The target is an arsenate reductase from a Flavobacteriales bacterium: MKIYHNPRCSKSRNTLSALQQKSNNIEVIFYLKTSFKKNEILDILKKLNKNPFELIRKQEKIWKEKYQKRNITDQNEIIRILIKHPILIERPILIGEKFGVIGRDIESIEQFFHQEGI

The starting binder is a nanobody: QVQLVESGGGLVQAGGSLRLSCAASGSISNFNTSGWYRQAPGKERELVAAIYSRGRTTYADSVKGRFTISRDNAKNTVYLQMNSLKPEDTAVYYCNFLRIRRRGDEWEVNDYWGKGTPVTVSS

This is the structural model for those sequences.
């Protein structure tokens, strides 16, 4: 299983710690330092069962200044923006074999543990 | 220390009903979620139903509409009502209580498992 992790985010650190208490088989991905490939984001969206707009951290300065007023409706354009500006991606993201969550609250983490059977 | 006591399993004819109970020592308010799992011979253990901290529930597709998970905080007990039972529901059923709580800058994770209660559904 994978966690897309931001070490400067307290919720991301807490979620990583919770995962580490349940499993020794965790791939930690520092997504702000690595490039996202398009296929990687598509796989993430499929496992989250979300459209690309649901990943956007709209409070970020770059979103408000460059993108918010454009009223973008094209999902592929949003994916390109997220690849270009990974800080816009909501975190952490937990990815199992067939299922994923945005692990920002206890209930999402509980669901991930139950769905992954850990 | 939390101890889980499961009850309510046994032999039942197809179409029948059973109610499984799992009582936990200590206050149920110390637990975020509870779940029922089952394991049939030669198969992997699978999630049957879960009830989460805010009361949301999830079910395996194979039991939706037939099984209901519920919780009684006063008795520290989680239940699985199993209706319209089928031979393929035959398994050992395990309860699980999961506690995730904030301790400073980290989340503390504890989980507890019952010993299992066998359920046999005859055709």
């Amino acid at each position: 299983m994978k966690i897309y992790h931001n070490p400067r985010c307290s919720k991301s650190r807490n979620t990583l710690s919770a995962l580490q208490q349940k499993s020794n088989n965790i791939e930690v991905i520092f997504y702000l330092k690595t490039s996202f490939k398009k296929n990687e984001i598509l796989d993430i969206l499929k496992k989250l069962n979300k459209n690309p707009f649901e990943l956007i951290r709209k409070q970020e300065k770059i979103w408000k200044e460059k993108y918010q007023k454009r009223n973008i409706t094209d999902q592929n354009e949003i994916i390109r923006i997220l690849i270009k500006h990974p800080i816009l991606i909501e975190r952490p993201i937990l990815i199992g074999e067939k299922f994923g969550v945005i692990g920002r609250d206890i209930e999402s983490i509980e669901q991930f543990f139950h769905q992954e059977g850990i | 220390q939390v101890q889980l006591v499961e009850s309510g399993g046994g032999l039942v004819q197809a179409g029948g009903s059973l109610r499984l109970s799992c009582a936990a020592s200590g206050s149920i308010s110390n637990f975020n979620t509870s779940g029922w799992y089952r394991q049939a011979p030669g198969k992997e253990r699978e999630l049957v139903a879960a009830i989460y901290s805010r009361g949301r529930t999830t079910y395996a597709d194979s039991v939706k509409g037939r099984f209901t998970i519920s919780r009684d905080n006063a008795k520290n007990t989680v239940y699985l009502q199993m209706n319209s039972l089928k031979p393929e529901d035959t398994a050992v059923y395990y309860c699980n209580f999961l506690r995730i709580r904030r301790r400073g800058d980290e989340w503390e994770v504890n989980d507890y498992w019952g010993k299992g209660t066998p359920v046999t559904v005859s055709s």

The site lies mainly on two helical stretches of the target, Ser10 to Lys22 and Ile106 to Gln115. Residues are numbered sequentially along each chain, without an antibody numbering scheme. All structures and effects on binding here are computational judgments, not measurements.

Each step makes substitutions in the template, the best binder so far. The first template is the starting nanobody, which has no reliably modelled position on the target.

## Step 1

Problem: Are threonine in place of Ser34 (CDR1) and aspartate in place of Ser53 (CDR2) harmful or helpful?

Solution: Harmful, the prediction says. Neither version docks convincingly, so contacts cannot explain why, and the template stays.

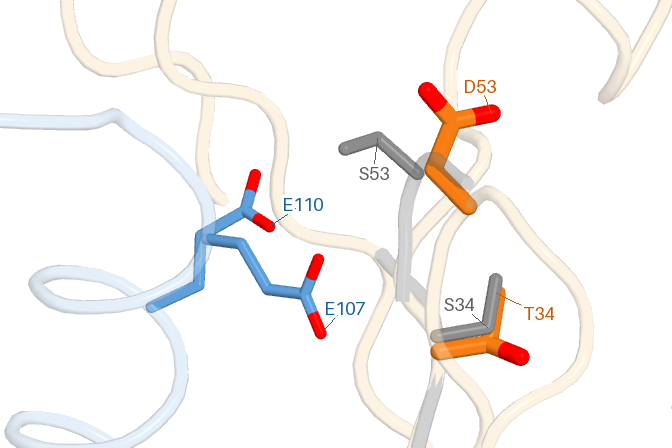
Thr34 and Asp53 with target Glu107 and Glu110; close-ups show old side chains gray, new ones orange and target residues blue. Each close-up shows one of several predicted models, with close polar atoms joined by dashes; the text follows the consensus of the predictions, so the two can differ.

## Step 2

Problem: Is tyrosine in place of Arg102, in CDR3, bad news for binding?

Solution: Yes, predicted binding suffers. A positive charge gives way to an aromatic ring, but with both placements uncertain, the cause is unclear.

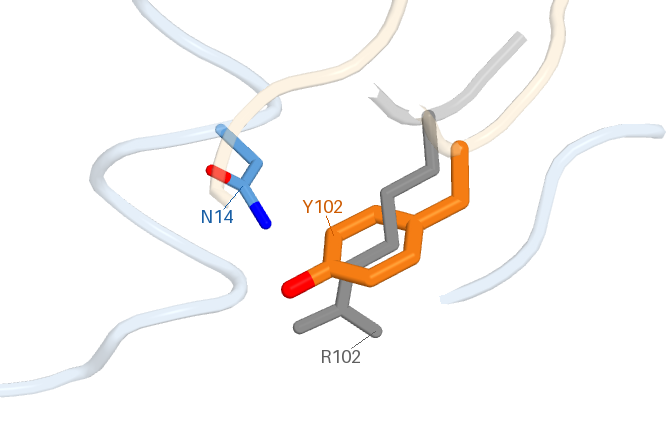
Tyrosine in place of Arg102, with target Asn14.

## Step 3

Problem: With methionine in place of Trp107, in CDR3, is binding tightened or loosened?

Solution: Greatly tightened, by the look of the model. The binder now settles on the target. Met107 rests against target Asn14 and Ala18, and its backbone hydrogen-bonds to Ser17 and Gln21. A slim, flexible side chain may fit this helix face where a rigid double ring cannot. This becomes the template.

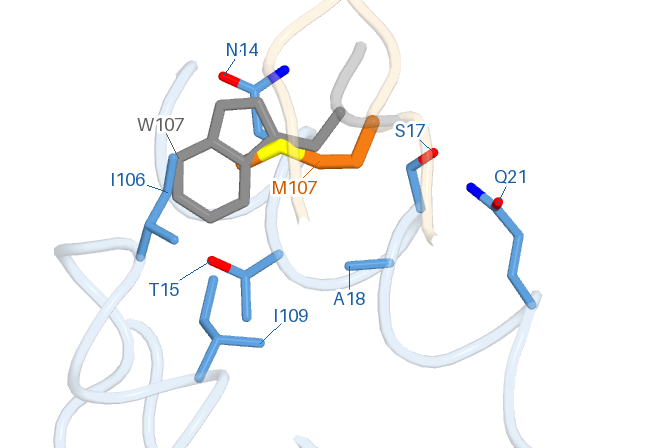
Methionine in place of Trp107, with target Asn14, Ser17, Ala18 and Gln21.

## Step 4

Problem: Are glutamine in place of Ser34 and tyrosine in place of Arg56 (CDR2) harmful or helpful?

Solution: Very harmful, as modelled. In the template, Ser34 grazes target His114, while Arg56 forms a salt bridge with target Glu107 and a hydrogen bond to Gln111. The variant has no dependable placement. Either new side chain might crowd the interface.

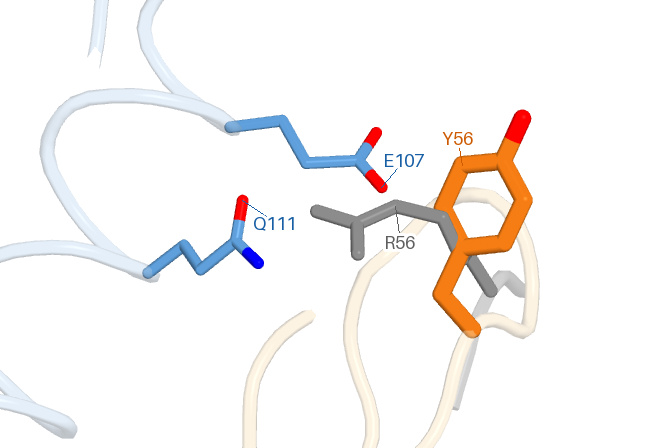
Tyrosine in place of Arg56, with target Glu107 and Gln111.

## Step 5

Problem: Is alanine in place of both Arg56 and Leu98 (CDR3) bad news?

Solution: Yes, computed binding falls. Ala56 only brushes target Glu107, and Ala98 loses leucine's packing on target Phe113. Binder Ile100 also leaves target Ile109, and new CDR3 contacts with target Arg13 and Asn14 do not compensate. Lost hydrophobic packing is a plausible cause, though neither substitution is isolated.

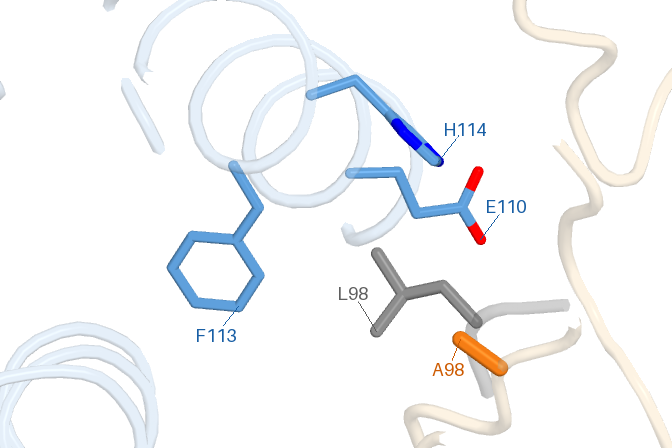
Alanine in place of Leu98, with target Glu110, Phe113 and His114.

## Step 6

Problem: With tyrosine in place of Arg54, in CDR2, is binding tightened or loosened?

Solution: Loosened, in the prediction. The backbone hydrogen bond to target Glu107 becomes a glancing contact, although CDR3 gains bonds to target Arg13 and Asn14. A bulky ring may sit poorly beside this acidic residue.

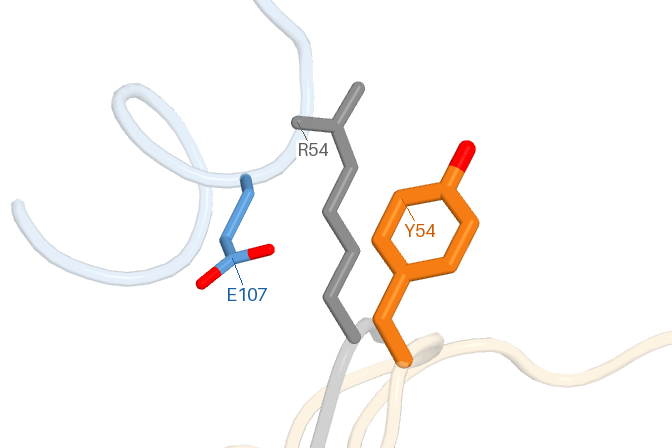
Tyrosine in place of Arg54, with target Glu107.

## Step 7

Problem: Is serine in place of Asp111, in CDR3, harmful or helpful?

Solution: Helpful, according to the model. A salt bridge with target Lys22 becomes a hydrogen bond, and binder Arg54 loses its backbone bond to target Glu107. In return, binder Ser53 bonds to target Glu110, binder Asp105 pairs with target Arg13, and binder Val109 packs against target Phe113. The smaller, neutral residue may let the loops settle better. This is the new template.

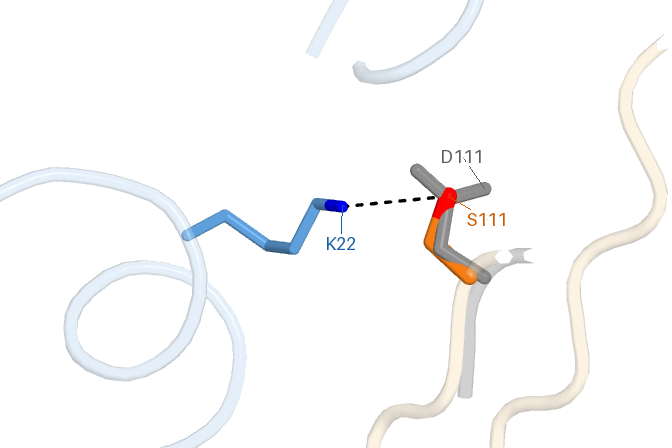
Serine in place of Asp111, with target Lys22.

## Step 8

Problem: Is alanine in place of Ser34 bad news?

Solution: No, the predicted news is neutral. Both residues just skim target His114, so the hydroxyl seems to contribute little. The template keeps serine.

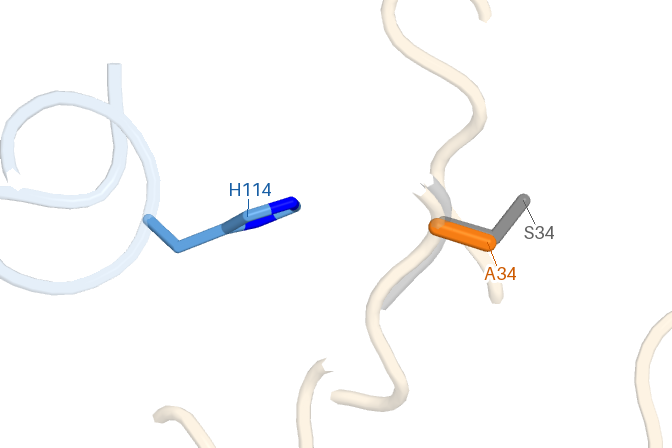
Alanine in place of Ser34, with target His114.

## Step 9

Problem: With glutamate in place of Ile100, in CDR3, is binding tightened or loosened?

Solution: Sharply loosened, as computed. Ile100 nestles against target Ile106, Ile109 and Phe113, whereas the variant finds no credible position. Burying a charge in that hydrophobic patch is probably costly.

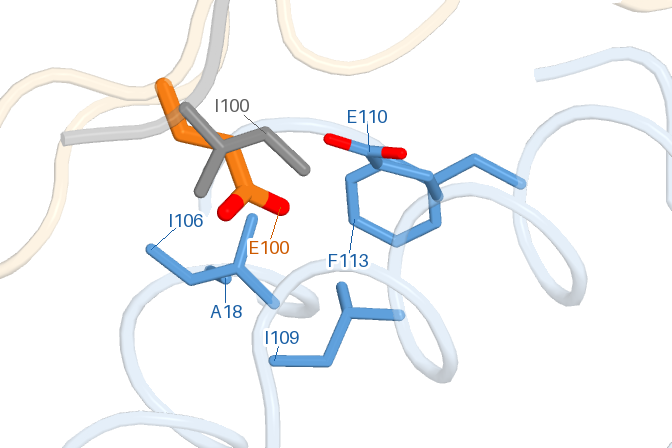
Glutamate in place of Ile100, laid onto the template's pose, with target Ile106, Ile109 and Phe113.

## Step 10

Problem: Are tyrosine in place of Thr33 (CDR1) and tryptophan in place of Ile100 harmful or helpful?

Solution: Very harmful, the model suggests. Thr33 lies against target Glu110 and His114 and hydrogen-bonds to the histidine, while Ile100 covers the hydrophobic patch. With both enlarged, docking becomes uncertain. Either ring could be too large.

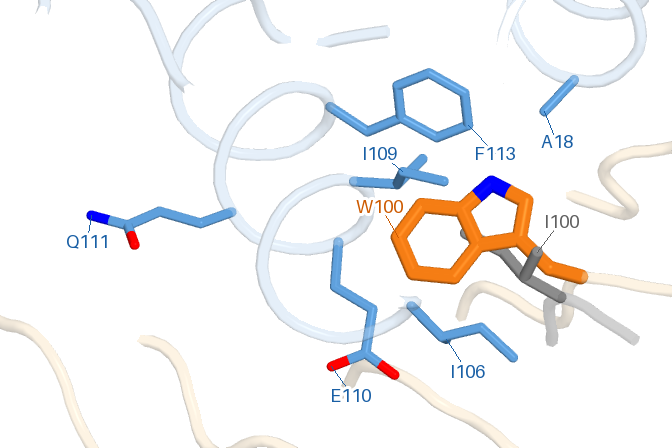
Tryptophan in place of Ile100, laid onto the template's pose, with target Ile106, Ile109 and Phe113.

## Step 11

Problem: Is glutamate in place of Ser53 bad news?

Solution: No, predicted binding is about level. Serine's hydrogen bonds to target Glu110 vanish, and glutamate makes no lasting contact. Binder Leu98 gains packing on that same Glu110, while binder Val109 leaves target Phe113. The serine's bonds appear dispensable, but the template stays.

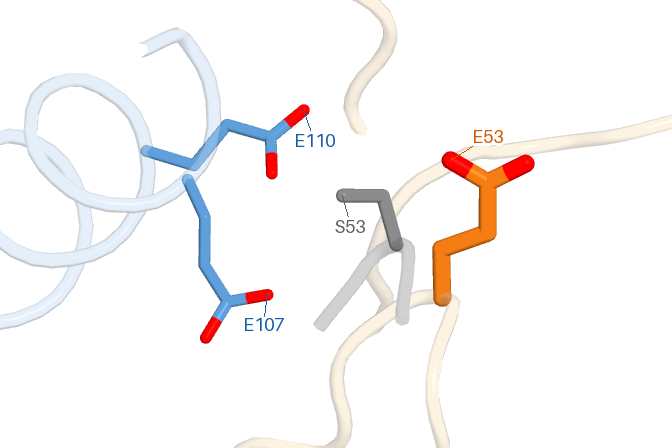
Glutamate in place of Ser53, with target Glu107 and Glu110.

## Step 12

Problem: With valine in place of Thr33 and glycine in place of Ser111, is binding tightened or loosened?

Solution: Much loosened, in the model. Valine keeps threonine's packing but has no hydroxyl for target His114, and glycine lets go of target Lys22. Binder framework residues Tyr37 and Leu47 lose their respective holds on the target's His114 backbone and Gln115, and binder Val109 leaves target Phe113. Either missing hydroxyl, or both, may be responsible.

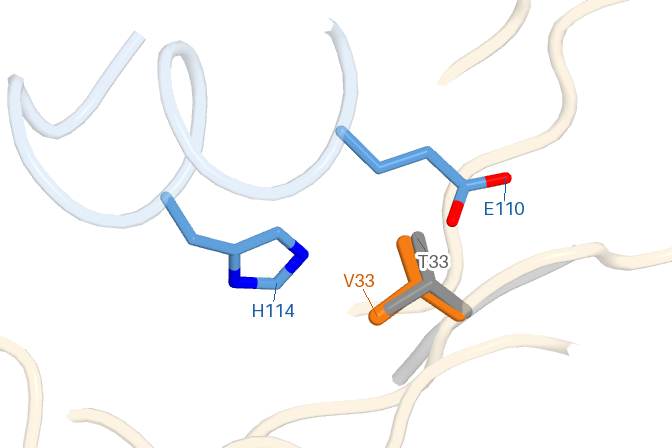
Valine in place of Thr33, with target Glu110 and His114.

## Step 13

Problem: Is lysine in place of Arg54 harmful or helpful?

Solution: Neither, as far as the prediction shows. Both positive side chains make only passing contact with target Glu107, so there is little to lose. Arginine stays.

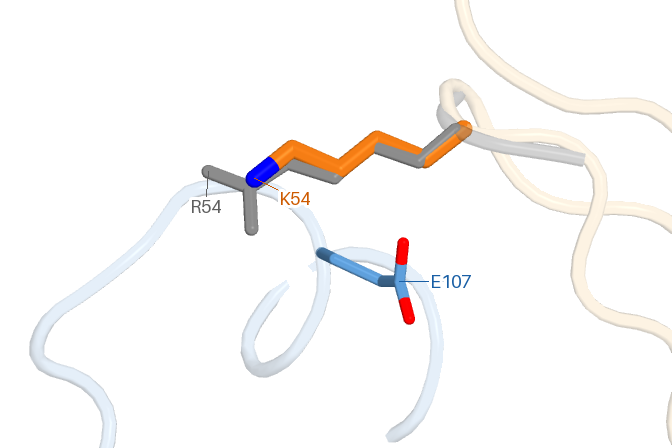
Lysine in place of Arg54, with target Glu107.

## Step 14

Problem: Is lysine in place of Ile100 bad news?

Solution: Yes, modelled binding suffers badly. Packing on target Ile106, Ile109 and Phe113 gives way to an unreliable placement. Taken with glutamate, this suggests that the patch tolerates neither charge.

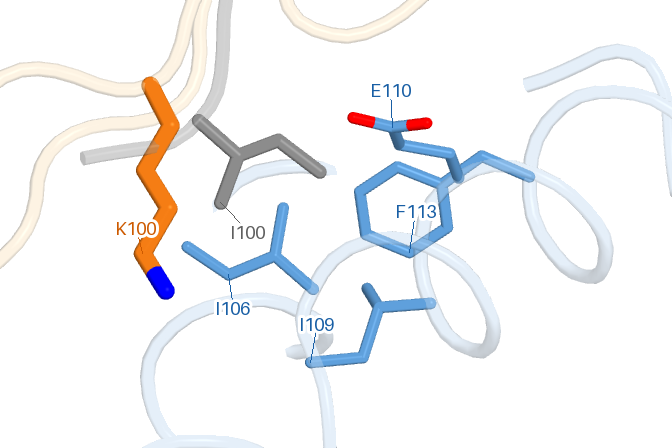
Lysine in place of Ile100, laid onto the template's pose, with target Ile106, Ile109 and Phe113.

## Step 15

Problem: With threonine in place of Asn32 (CDR1) and tyrosine in place of Ile100, is binding tightened or loosened?

Solution: Greatly loosened, by the computation, and no convincing pose remains. Asn32 only grazes target Ile106 and Glu110 in the template, so suspicion falls on a ring crowding Ile100's patch, though the pair cannot be separated.

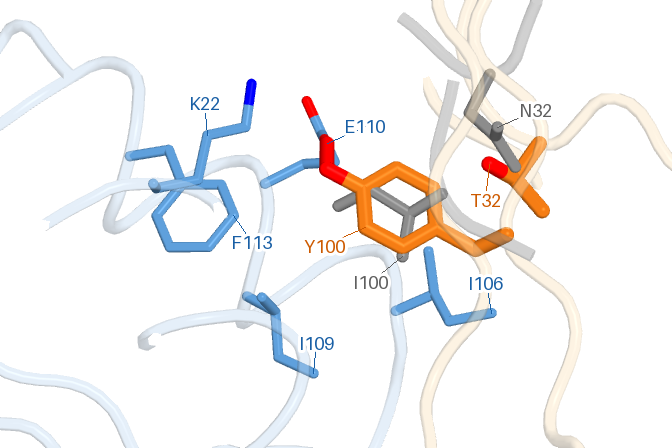
Thr32 and Tyr100, with target Ile106, Ile109, Glu110 and Phe113.

## Step 16

Problem: Is serine in place of both Thr33 and Arg56 harmful or helpful?

Solution: Helpful, the prediction indicates. Ser33 stops packing on target His114 but keeps the hydrogen bond to it and the packing on Glu110. Ser56 trades arginine's salt bridge and its bond to target Gln111 for a hydrogen bond to target Glu107. Binder Arg54 now packs and backbone-bonds against that glutamate, and binder Thr58 reaches target Gln115. Smaller polar residues may allow a closer approach, though neither earns the credit alone. This becomes the template.

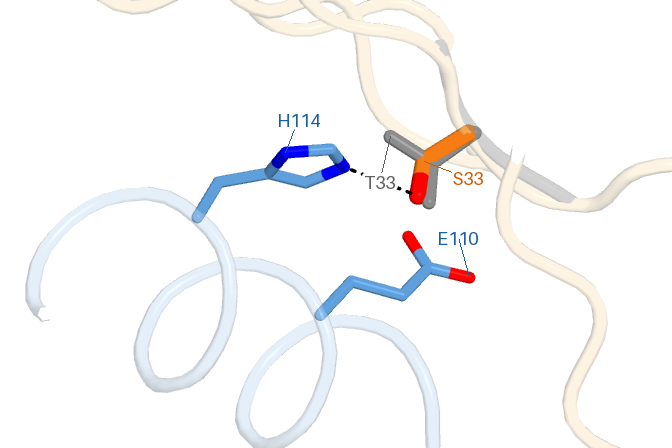
Serine in place of Thr33, with target Glu110 and His114.

## Step 17

Problem: Are alanine in place of Ser34 and glycine in place of Arg54 bad news?

Solution: No, computed binding hardly moves. Position 34 still skims target His114. Glycine gives up arginine's salt bridge with target Asp105 and its packing on target Glu107, but keeps the backbone bond to that glutamate. The arginine side chain seems optional, though the template retains it.

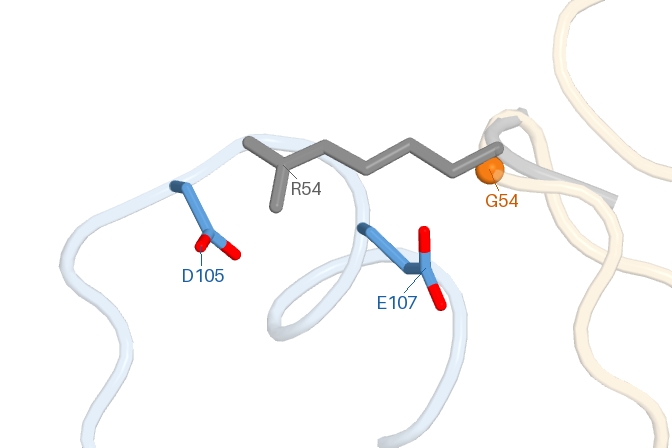
Glycine in place of Arg54, with target Asp105 and Glu107.

## Step 18

Problem: With arginine in place of Glu108, in CDR3, is binding tightened or loosened?

Solution: Seemingly neither, in the model. Both residues merely brush target Gln21, which may explain why reversing the charge matters so little. Binder Met107 gains contact with target Ile109, but the template stays.

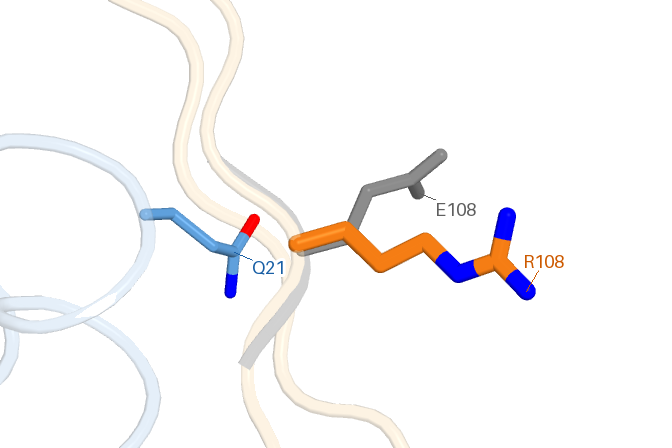
Arginine in place of Glu108, with target Gln21.

## What the target wants

The best design is the template from step 16: QVQLVESGGGLVQAGGSLRLSCAASGSISNFNSSGWYRQAPGKERELVAAIYSRGSTTYADSVKGRFTISRDNAKNTVYLQMNSLKPEDTAVYYCNFLRIRRRGDEMEVNSYWGKGTPVTVSS

It carries Ser33, Ser56, Met107 and Ser111. Its predicted binding is far better than the start's, and its interface is modelled with moderate confidence.

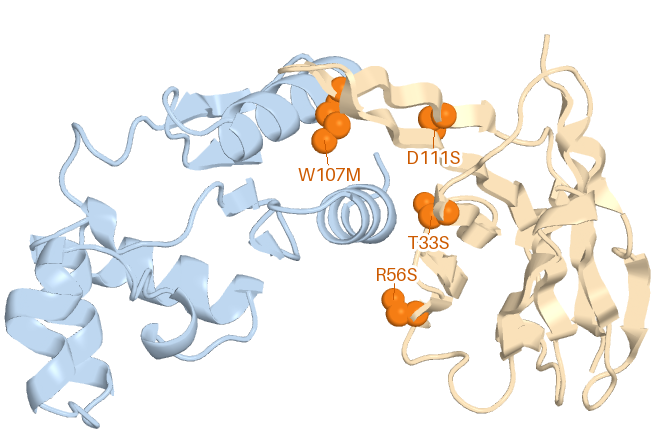
The final complex, target pale blue and binder pale orange, with side chains that differ from the start as orange spheres.

The predictions favor aliphatic side chains in CDR3: Ile100 on target Ile106, Ile109 and Phe113, Leu98 beside it on Phe113, and Met107 on target Asn14 and Ala18. The loop is also held by backbone bonds to target Asn14, Ser17 and Gln21, and by a salt bridge from binder Asp105 to target Arg13. Binder Tyr37, Leu47 and Tyr52 cover the target's helix around His114, though none is varied here.

Small hydroxyl-bearing residues are favored at binder positions 33, 56 and 111, facing target His114, Glu107 and Lys22 respectively. Salt bridges are not automatically better, since two are traded away in steps that improve predicted binding. Binder positions 53 and 108 look tolerant, 34 accepts alanine, and 54 accepts lysine or glycine.

The predictions argue against charge at binder position 100, tryptophan at 107 and tyrosine at 54. On the weaker evidence of paired substitutions, they also discourage aromatic rings at 33, 56 and 100, shrinking Leu98, and removing the hydroxyls at 33 and 111 together.